Designing a minibinder against a TNase-like domain

The target, from a TNase-like domain-containing protein of Sphingomonadales: MVGVWWFASQSTEAEQGWTKVTTHFALCGVGPREEGCVVDGDTVLIGVLIGAGPQKRRIRLTGFDTPELDGACDAERKLARTAKARLHRWLGQGPFEWDGGDNPPRDQYGRELRAARRIADDGSEETLAEYMIASGLAANNGWGQTPGDWCT

The starting binder, 94 residues long: DELERILRRFRRVLYKHARVDNMHEIALYIRDPERKRRKIREFREEARELVEEIEEFIRYLERYEPGSEEARRIKEYILRVLRDALKWLREVLA

Predicted complex (target, then binder):
């Protein structure tokens, strides 16, 4: 008996390292920011931009892909700007959590790889990936399509 | 007045720095090598211009004689921020 509920209570949430995020995210590139900013539809920065390069943190929000801001065609570039704005809106809706704890995995660019979610008062979960994909602003294949797929 | 002009110039530099930093971040993730190389060149050109602007501003500020203790504290703060920004820009341009 003891082992069953003990295992169920301990294993999954602790290993994923969910932490609360209360950072305010502005849009990058439009002026000085306080704590963080949104680069594009799946990348955010945290840290002091002015004069503080080494302390900047780059985070890639996982589970979805968005078009490139410098994409191959006007349709892709337009969709990328919309996806950036949608991410900015979701982040501005209030506190959320991301996983990976103090030592998340990183990609080849050094971006922290973190999934994001929000837990409602009734305990239900909304993941950022579901939100972005449902909005039509991210690829539903999750593992990436070629840039040409945004231009059709 | 002179302090007000300094503050406006400082704000202009902060906005340019934010834009230049964002150009760099966007360019880092471009998949196509030719587009990436072009965007890196654009970033480097803008960054070099900003370096020159910051260097000139620092030289001006070093000769500026503040008329109050508050103005002196503002001058010291702006110089600290500009020197940090210059260091970062030079590292990225290296």
């Amino acid at each position: 008996m003891v082992g069953v509920w003990w295992f169920a209570s301990q294993s999954t949430e602790a290993e994923q390292g969910w932490t609360k995020v209360t950072t305010h995210f502005a849009l990058c590139g439009v002026g000085p920011r306080e704590e963080g900013c949104v680069v594009d539809g799946d990348t955010v920065l945290i840290g002091v931009l002015i004069g503080a390069g080494p302390q900047k943190r780059r985070i890639r929000l996982t589970g979805f892909d968005t078009p490139e801001l410098d994409g191959a065609c006007d349709a892709e570039r337009k969709l990328a700007r919309t996806a950036k704005a949608r991410l900015h809106r979701w982040l501005g809706q209030g506190p959320f959590e991301w996983d990976g704890g103090d030592n998340p995995p990183r990609d080849q660019y050094g971006r922290e790889l973190r999934a994001a979610r929000r837990i409602a008062d009734d305990g239900s979960e909304e993941t950022l990936a579901e939100y972005m994909i449902a909005s039509g602003l991210a690829a539903n294949n999750g593992w990436g399509q070629t840039p040409g797929d945004w231009c059709t | 007045d002179e302090l007000e002009r300094i503050l406006r110039r400082f704000r202009r530099v902060l906005y340019k720095h934010a834009r230049v930093d964002n150009m760099h971040e966007i360019a880092l993730y471009i998949r196509d090598p030719e587009r990436k190389r072009r965007k890196i060149r654009e970033f480097r050109e803008e960054a070099r211009e900003l370096v020159e602007e910051i260097e000139e501003f620092i030289r001006y500020l070093e000769r500026y004689e503040p008329g109050s203790e508050e103005a002196r504290r503002i001058k010291e703060y702006i110089l600290r921020v500009l020197r940090d920004a210059l260091k970062w820009l030079r590292e990225v341009l290296a």

The site is mostly loops. The binder's first helix runs along target residues C28 to P32 and I50, then past V39, L45 and the basic K56 and R58, reaching Y109 and R111. The binder's next loop and second helix face the target's acidic E68 and D70. All structures and outcomes here are predictions, with no measured affinities behind them. Each mutant is made from, and compared with, the best design so far, called the template.

1. Binder D21, in the first helix, forms a salt bridge with target K56. What does D21E do, with the same charge and one more carbon? Predicted affinity rises, and this mutant becomes the template. E21 pairs with target R33 as well as K56 and rests against L45, although binder E25 gives up its own bridge to K56. The extra reach probably lets the carboxylate serve both basic residues.

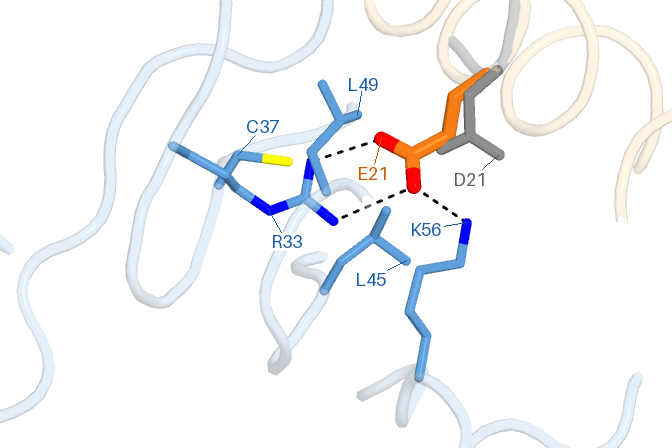
D21E near target R33, L45 and K56, with the old side chain gray, the new one orange and target residues blue. The close-ups each come from a single predicted structure, whose polar contacts are dashed; the discussion ignores those that don't recur across predictions.

2. What happens with E21M/R31P, when binder E21 pairs with target R33 and K56, and binder R31, in the loop, holds target E68 by a salt bridge and a backbone hydrogen bond? The edits are predicted to impair binding severely and are dropped. No reliable bound structure emerges. Both remove a charge, and proline also lacks a backbone NH, so either could be responsible.

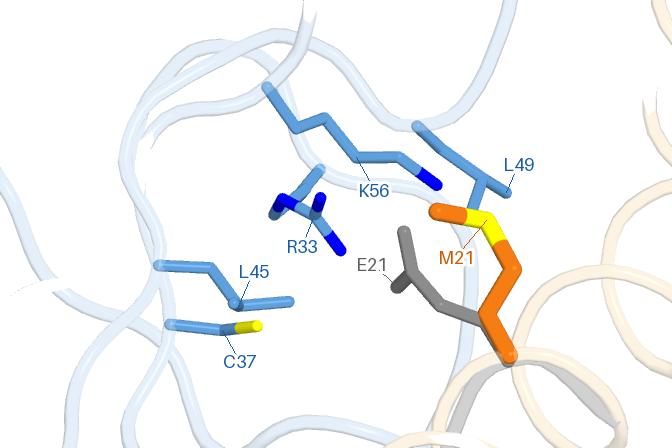
E21M laid onto the template's pose, near target R33, L45 and K56.

3. Binder Y29 ends the first helix, lying against target Y109 and R111. How does Y29I fare? Predicted affinity hardly moves, and the template keeps Y29. Isoleucine still meets R111 but loses Y109, and binder R31 loses its backbone hydrogen bond to target E68. The aromatic ring seems dispensable when a smaller hydrophobic group takes its place.

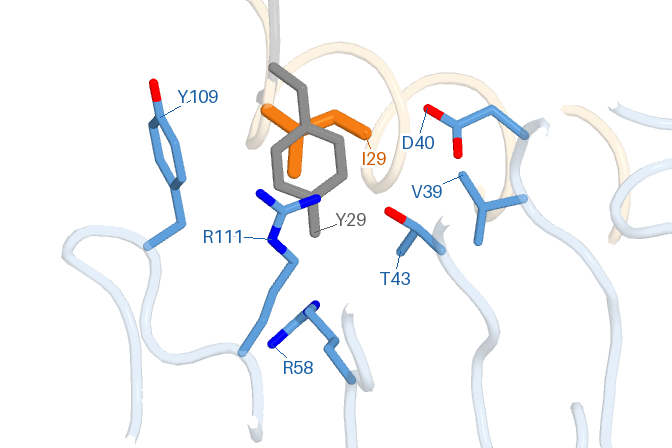
Y29I beside target T43, Y109 and R111.

4. Binder L28, in the first helix, only grazes target R58 and Y109, while binder D84, in the third, brushes target I50 to A52. What comes of L28F/D84A? Binding is expected to stay much the same, and neither edit is kept. F28 just reaches Y109, and A84 skims I50 and G51. Both positions probably lie too far out on the rim for these edits to matter.

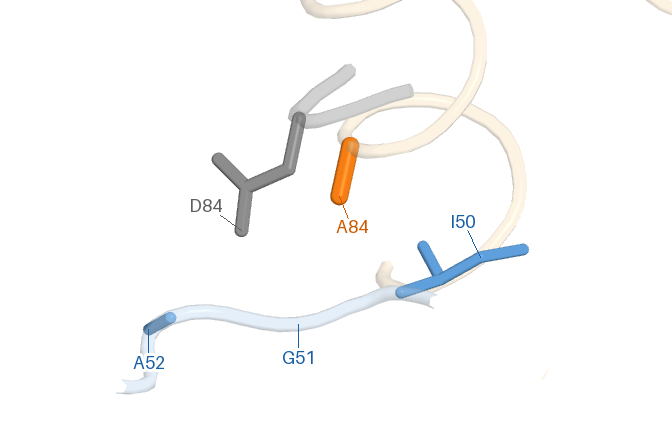
D84A beside target I50, G51 and A52.

5. In the second helix, binder R35 forms salt bridges with target E68 and D70, hydrogen-bonds to the D70 backbone and touches G71 and A72. What does R35K do? This mutant is expected to be a weaker binder, so R35 stays. Lysine keeps the backbone bond and lies against D70, but the salt bridges disappear. Positive charge alone seems insufficient: arginine's longer side chain and broad guanidinium group may be what spans the acids.

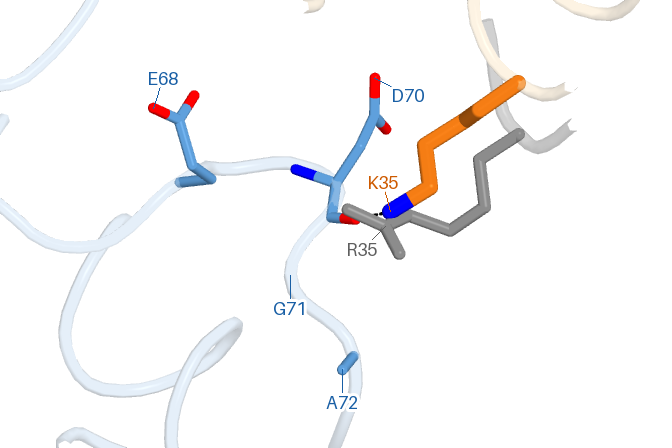
R35K facing target E68, D70, G71 and A72.

6. And N22G/R35E, which alters both binder N22, resting on target C28 and G29, and the arginine paired with target E68 and D70? Predicted affinity falls steeply, and the template stands. The binder cannot be placed with confidence. E35 would plausibly repel the acidic loop, while glycine removes a side chain and may loosen the first helix, but their shares cannot be separated.

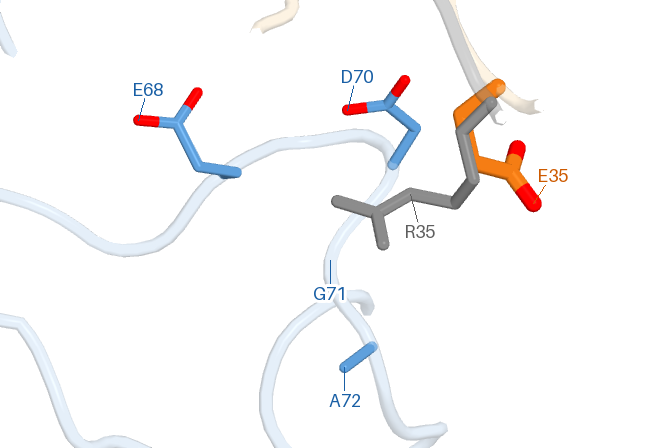
R35E beside target E68 and D70.

7. Binder A18 sits close against target G29, G31 and L49, a helical turn from E21 and its target partners R33 and K56. What follows from A18R/E21R? A far weaker binder is expected, and both edits are discarded. The modelled complex is too uncertain to read. Arginine may be too bulky at 18, and at 21 it would bring positive charge toward a positive patch.

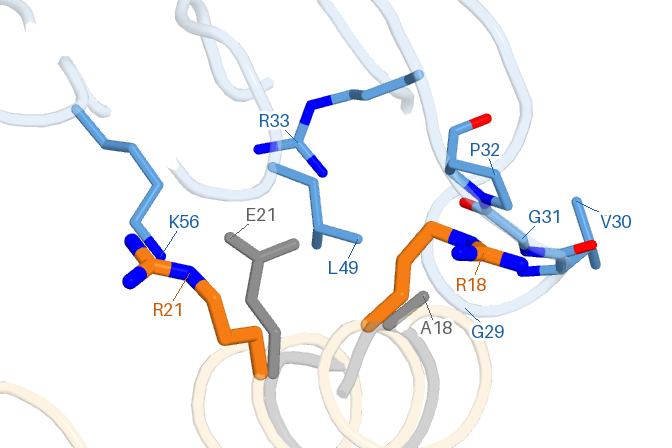
A18R/E21R laid onto the template's pose, near target G29, G31, R33 and K56.

8. How does R35N fare, putting a neutral amide where the binder's arginine pairs with target E68 and D70? It is predicted to impair binding and is not kept. Asparagine holds the hydrogen bond to the D70 backbone but forms no salt bridges, and binder R31 loses its backbone bond to E68. Lysine shows the same pattern, which suggests that holding the D70 backbone cannot replace engaging the acidic side chains.

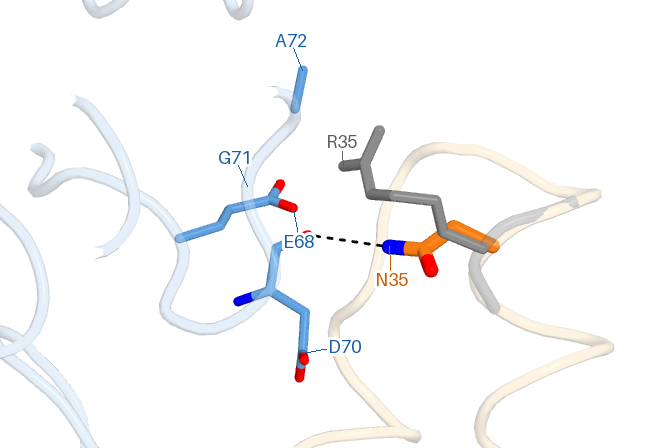
R35N facing target E68, D70 and G71.

9. Binder I26, in the first helix, leans on target L69. What is the effect of I26V, one carbon smaller? Predicted affinity is essentially level, and I26 remains in the template. Valine still reaches L69, so this hydrophobic contact appears to accept either branched side chain.

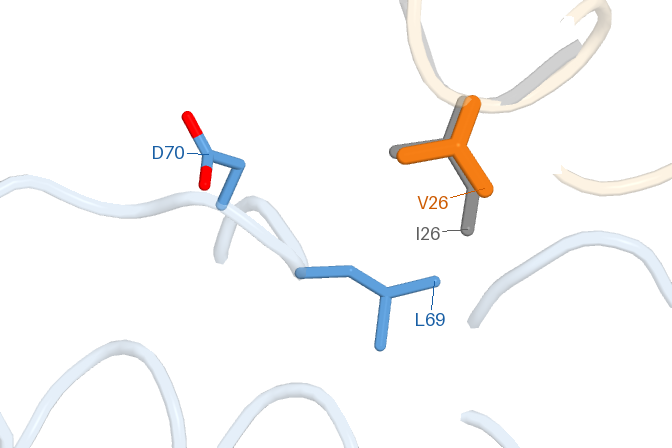
I26V next to target L69 and D70.

10. What about R19L/E21W, where binder R19 makes only glancing contact with target G29, and binder E21 bridges target R33 and K56? Predicted affinity falls sharply, leaving the template as it is. There is no trustworthy arrangement to inspect. A bulky, uncharged ring in place of the glutamate is the likelier cause, though R19L is never tested alone.

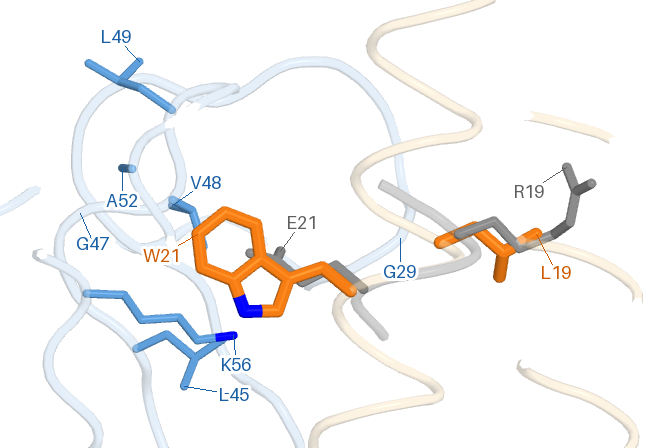
R19L/E21W near target G29, L45, L49 and K56.

11. Binder N22 lies against target C28 and G29, while binder E53, in the second helix, has no lasting contact with the target. What does N22L/E53L bring? The pair is predicted to improve binding, and both edits join E21 in the template. L22 keeps the old contacts and adds target V39, while L53 stays off the interface. Leucine plausibly suits this nonpolar patch better than an amide does, but L53 could contribute indirectly, so the credit belongs to the pair.

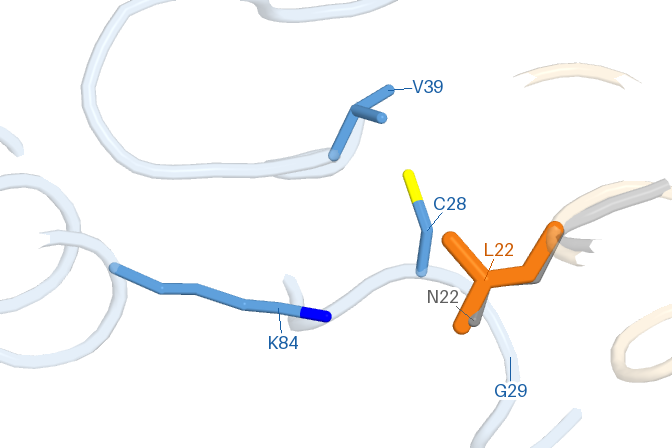
N22L among target C28, G29, V39 and K84.

12. In the first helix, binder L14 touches target P32 and I50, and binder E25 lies across target V39 and L45 while pairing with R58. Where does L14F/E25D lead? The mutant is expected to be a much weaker binder and is set aside. Its placement on the target is unresolved. Aspartate may be too short to cover the hydrophobic residues and still reach R58, or phenylalanine may crowd its neighbours.

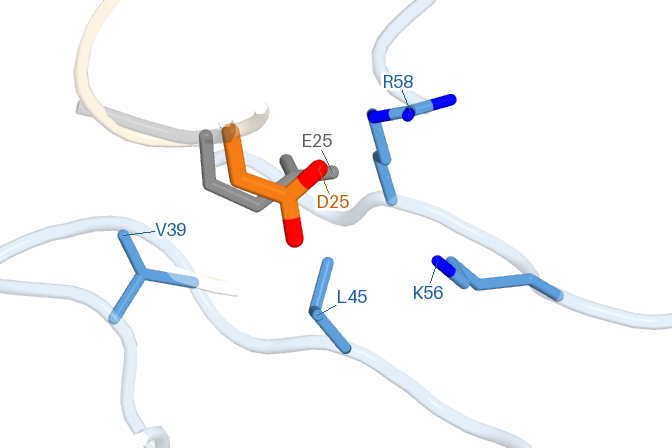
E25D laid onto the template's pose, near target V39, L45 and R58.

13. What of A18S/K39R, given that binder A18 nestles against target G29, G31 and L49, and binder K39, in the second helix, pairs with target D70? Predicted binding is about unchanged, and neither edit is carried forward. S18 keeps alanine's contacts and adds hydrogen bonds to the G29 and G31 backbone, while R39 preserves the salt bridge. The new bonds may only repay the cost of taking a hydroxyl out of water.

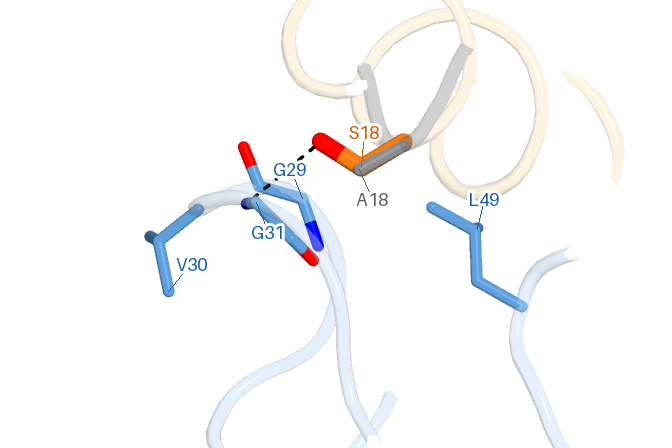
A18S against target G29, V30, G31 and L49.

14. Binder H24, in the first helix, scarcely reaches target R58. What does H24T change? Predicted affinity holds about steady, so the template keeps H24. Threonine makes no persistent contact. Elsewhere, binder L28 settles against target R58, and binder R31 loses its salt bridge to target E68. Position 24 seems peripheral, and the shifts around it may be minor or may offset one another.

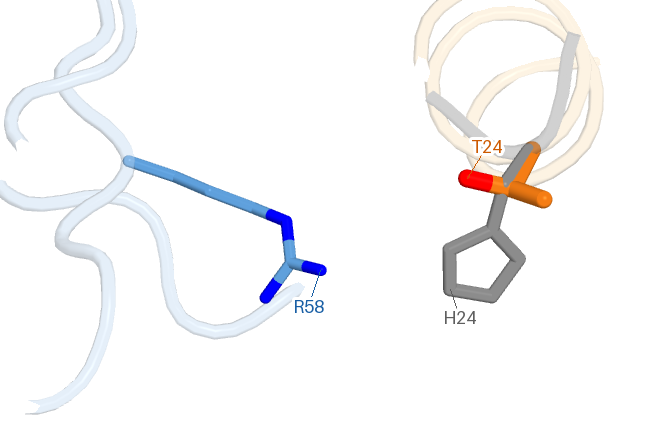
H24T near target R58.

15. Binder E21 pairs with target R33 and K56, and binder Y29 now touches target T43, Y109 and R111. How does E21Q/Y29W turn out? It is predicted to impair binding greatly and is not adopted. No dependable complex is obtained. Glutamine has glutamate's length without its charge, so lost salt bridges are a reasonable guess, but the larger ring at 29 may also fit poorly.

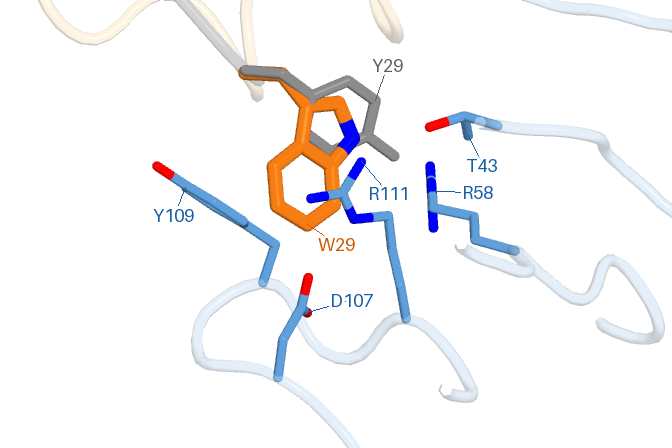
Y29W laid onto the template's pose, near target T43, Y109 and R111.

16. What does E21T do by itself, replacing a binder residue that bridges target R33 and K56 and rests on L45 and L49? Predicted affinity falls a long way, and E21 stays. Threonine only grazes L45 and K56, and binder H17 and A18 lose touch with target L49. Binder E25 picks up a salt bridge to K56, evidently without making up the loss. This lone edit suggests that a short, neutral side chain cannot serve the basic patch.

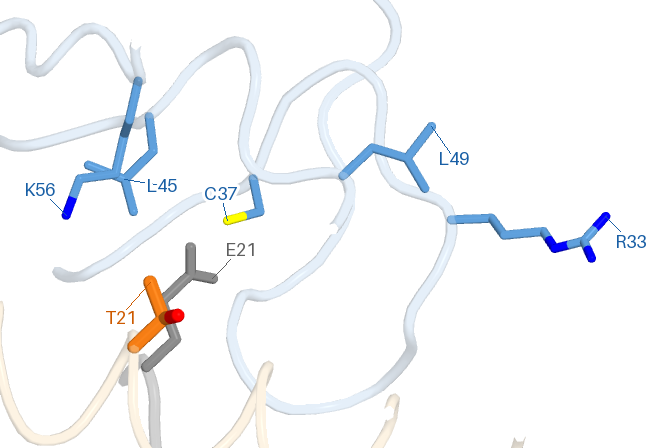
E21T near target R33, L45, L49 and K56.

17. Binder E25 covers target V39 and L45 and pairs with R58, while binder L28 lightly brushes target R58 and Y109. What happens when E25Q/L28E moves the negative charge one turn along the helix? A far weaker binder is predicted, and the template is retained. The bound geometry is too doubtful to give contacts. Q25 cannot form the salt bridge, and an acid at 28 may be badly placed to replace it, though neither edit is isolated.

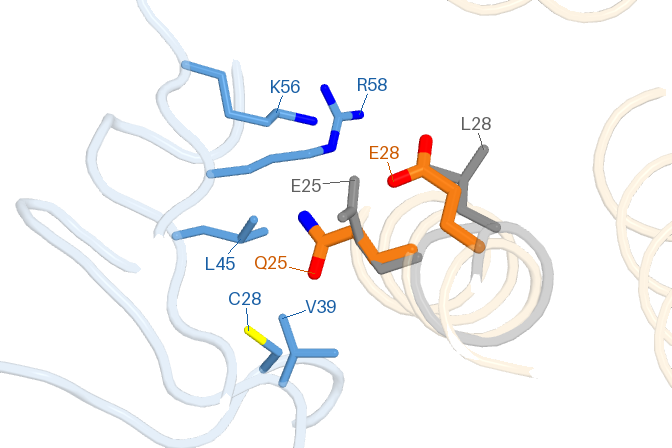
E25Q/L28E laid onto the template's pose, near target V39, L45 and R58.

The best design overall is D21E/N22L/E53L. It is expected to be a much stronger binder than the start, and its interface is modelled with confidence.

Its sequence: DELERILRRFRRVLYKHARVELMHEIALYIRDPERKRRKIREFREEARELVELIEEFIRYLERYEPGSEEARRIKEYILRVLRDALKWLREVLA

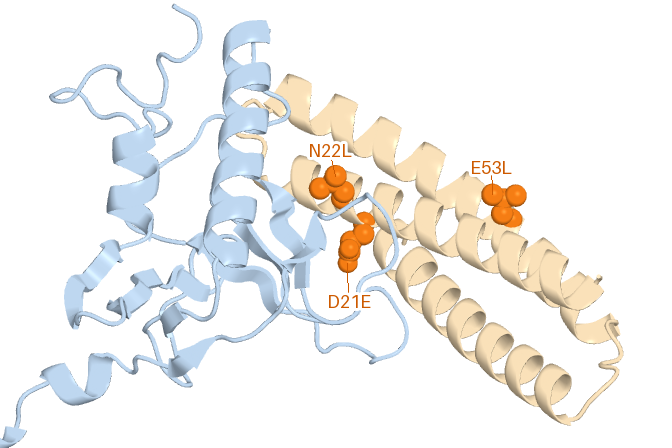
The whole final complex, with the target pale blue, the binder pale orange and the side chains of D21E/N22L/E53L as orange spheres.

What, then, does this target want? The predictions favor a binder with acids on its first helix facing target R33, K56 and R58, followed by the basic R31, R35 and K39 facing target E68 and D70. The clearest preferences are glutamate at binder position 21, ahead of aspartate and threonine, and arginine at 35, ahead of lysine and asparagine. At both, reach and shape appear to matter along with charge. On the less direct evidence of paired edits, the predictions also favor leucine at 22, glutamate at 25 and a small residue at 18.

Binder positions 24, 26, 28, 29 and 84 each tolerate at least one replacement without predicted gain. The predictions argue against shortening or neutralizing the charged side chains at 21 and 35. More tentatively, they warn against doing the same at 25, reversing the charge at 21 or 35, adding much bulk at 14, 18 or 29, and placing glycine at 22 or proline at 31.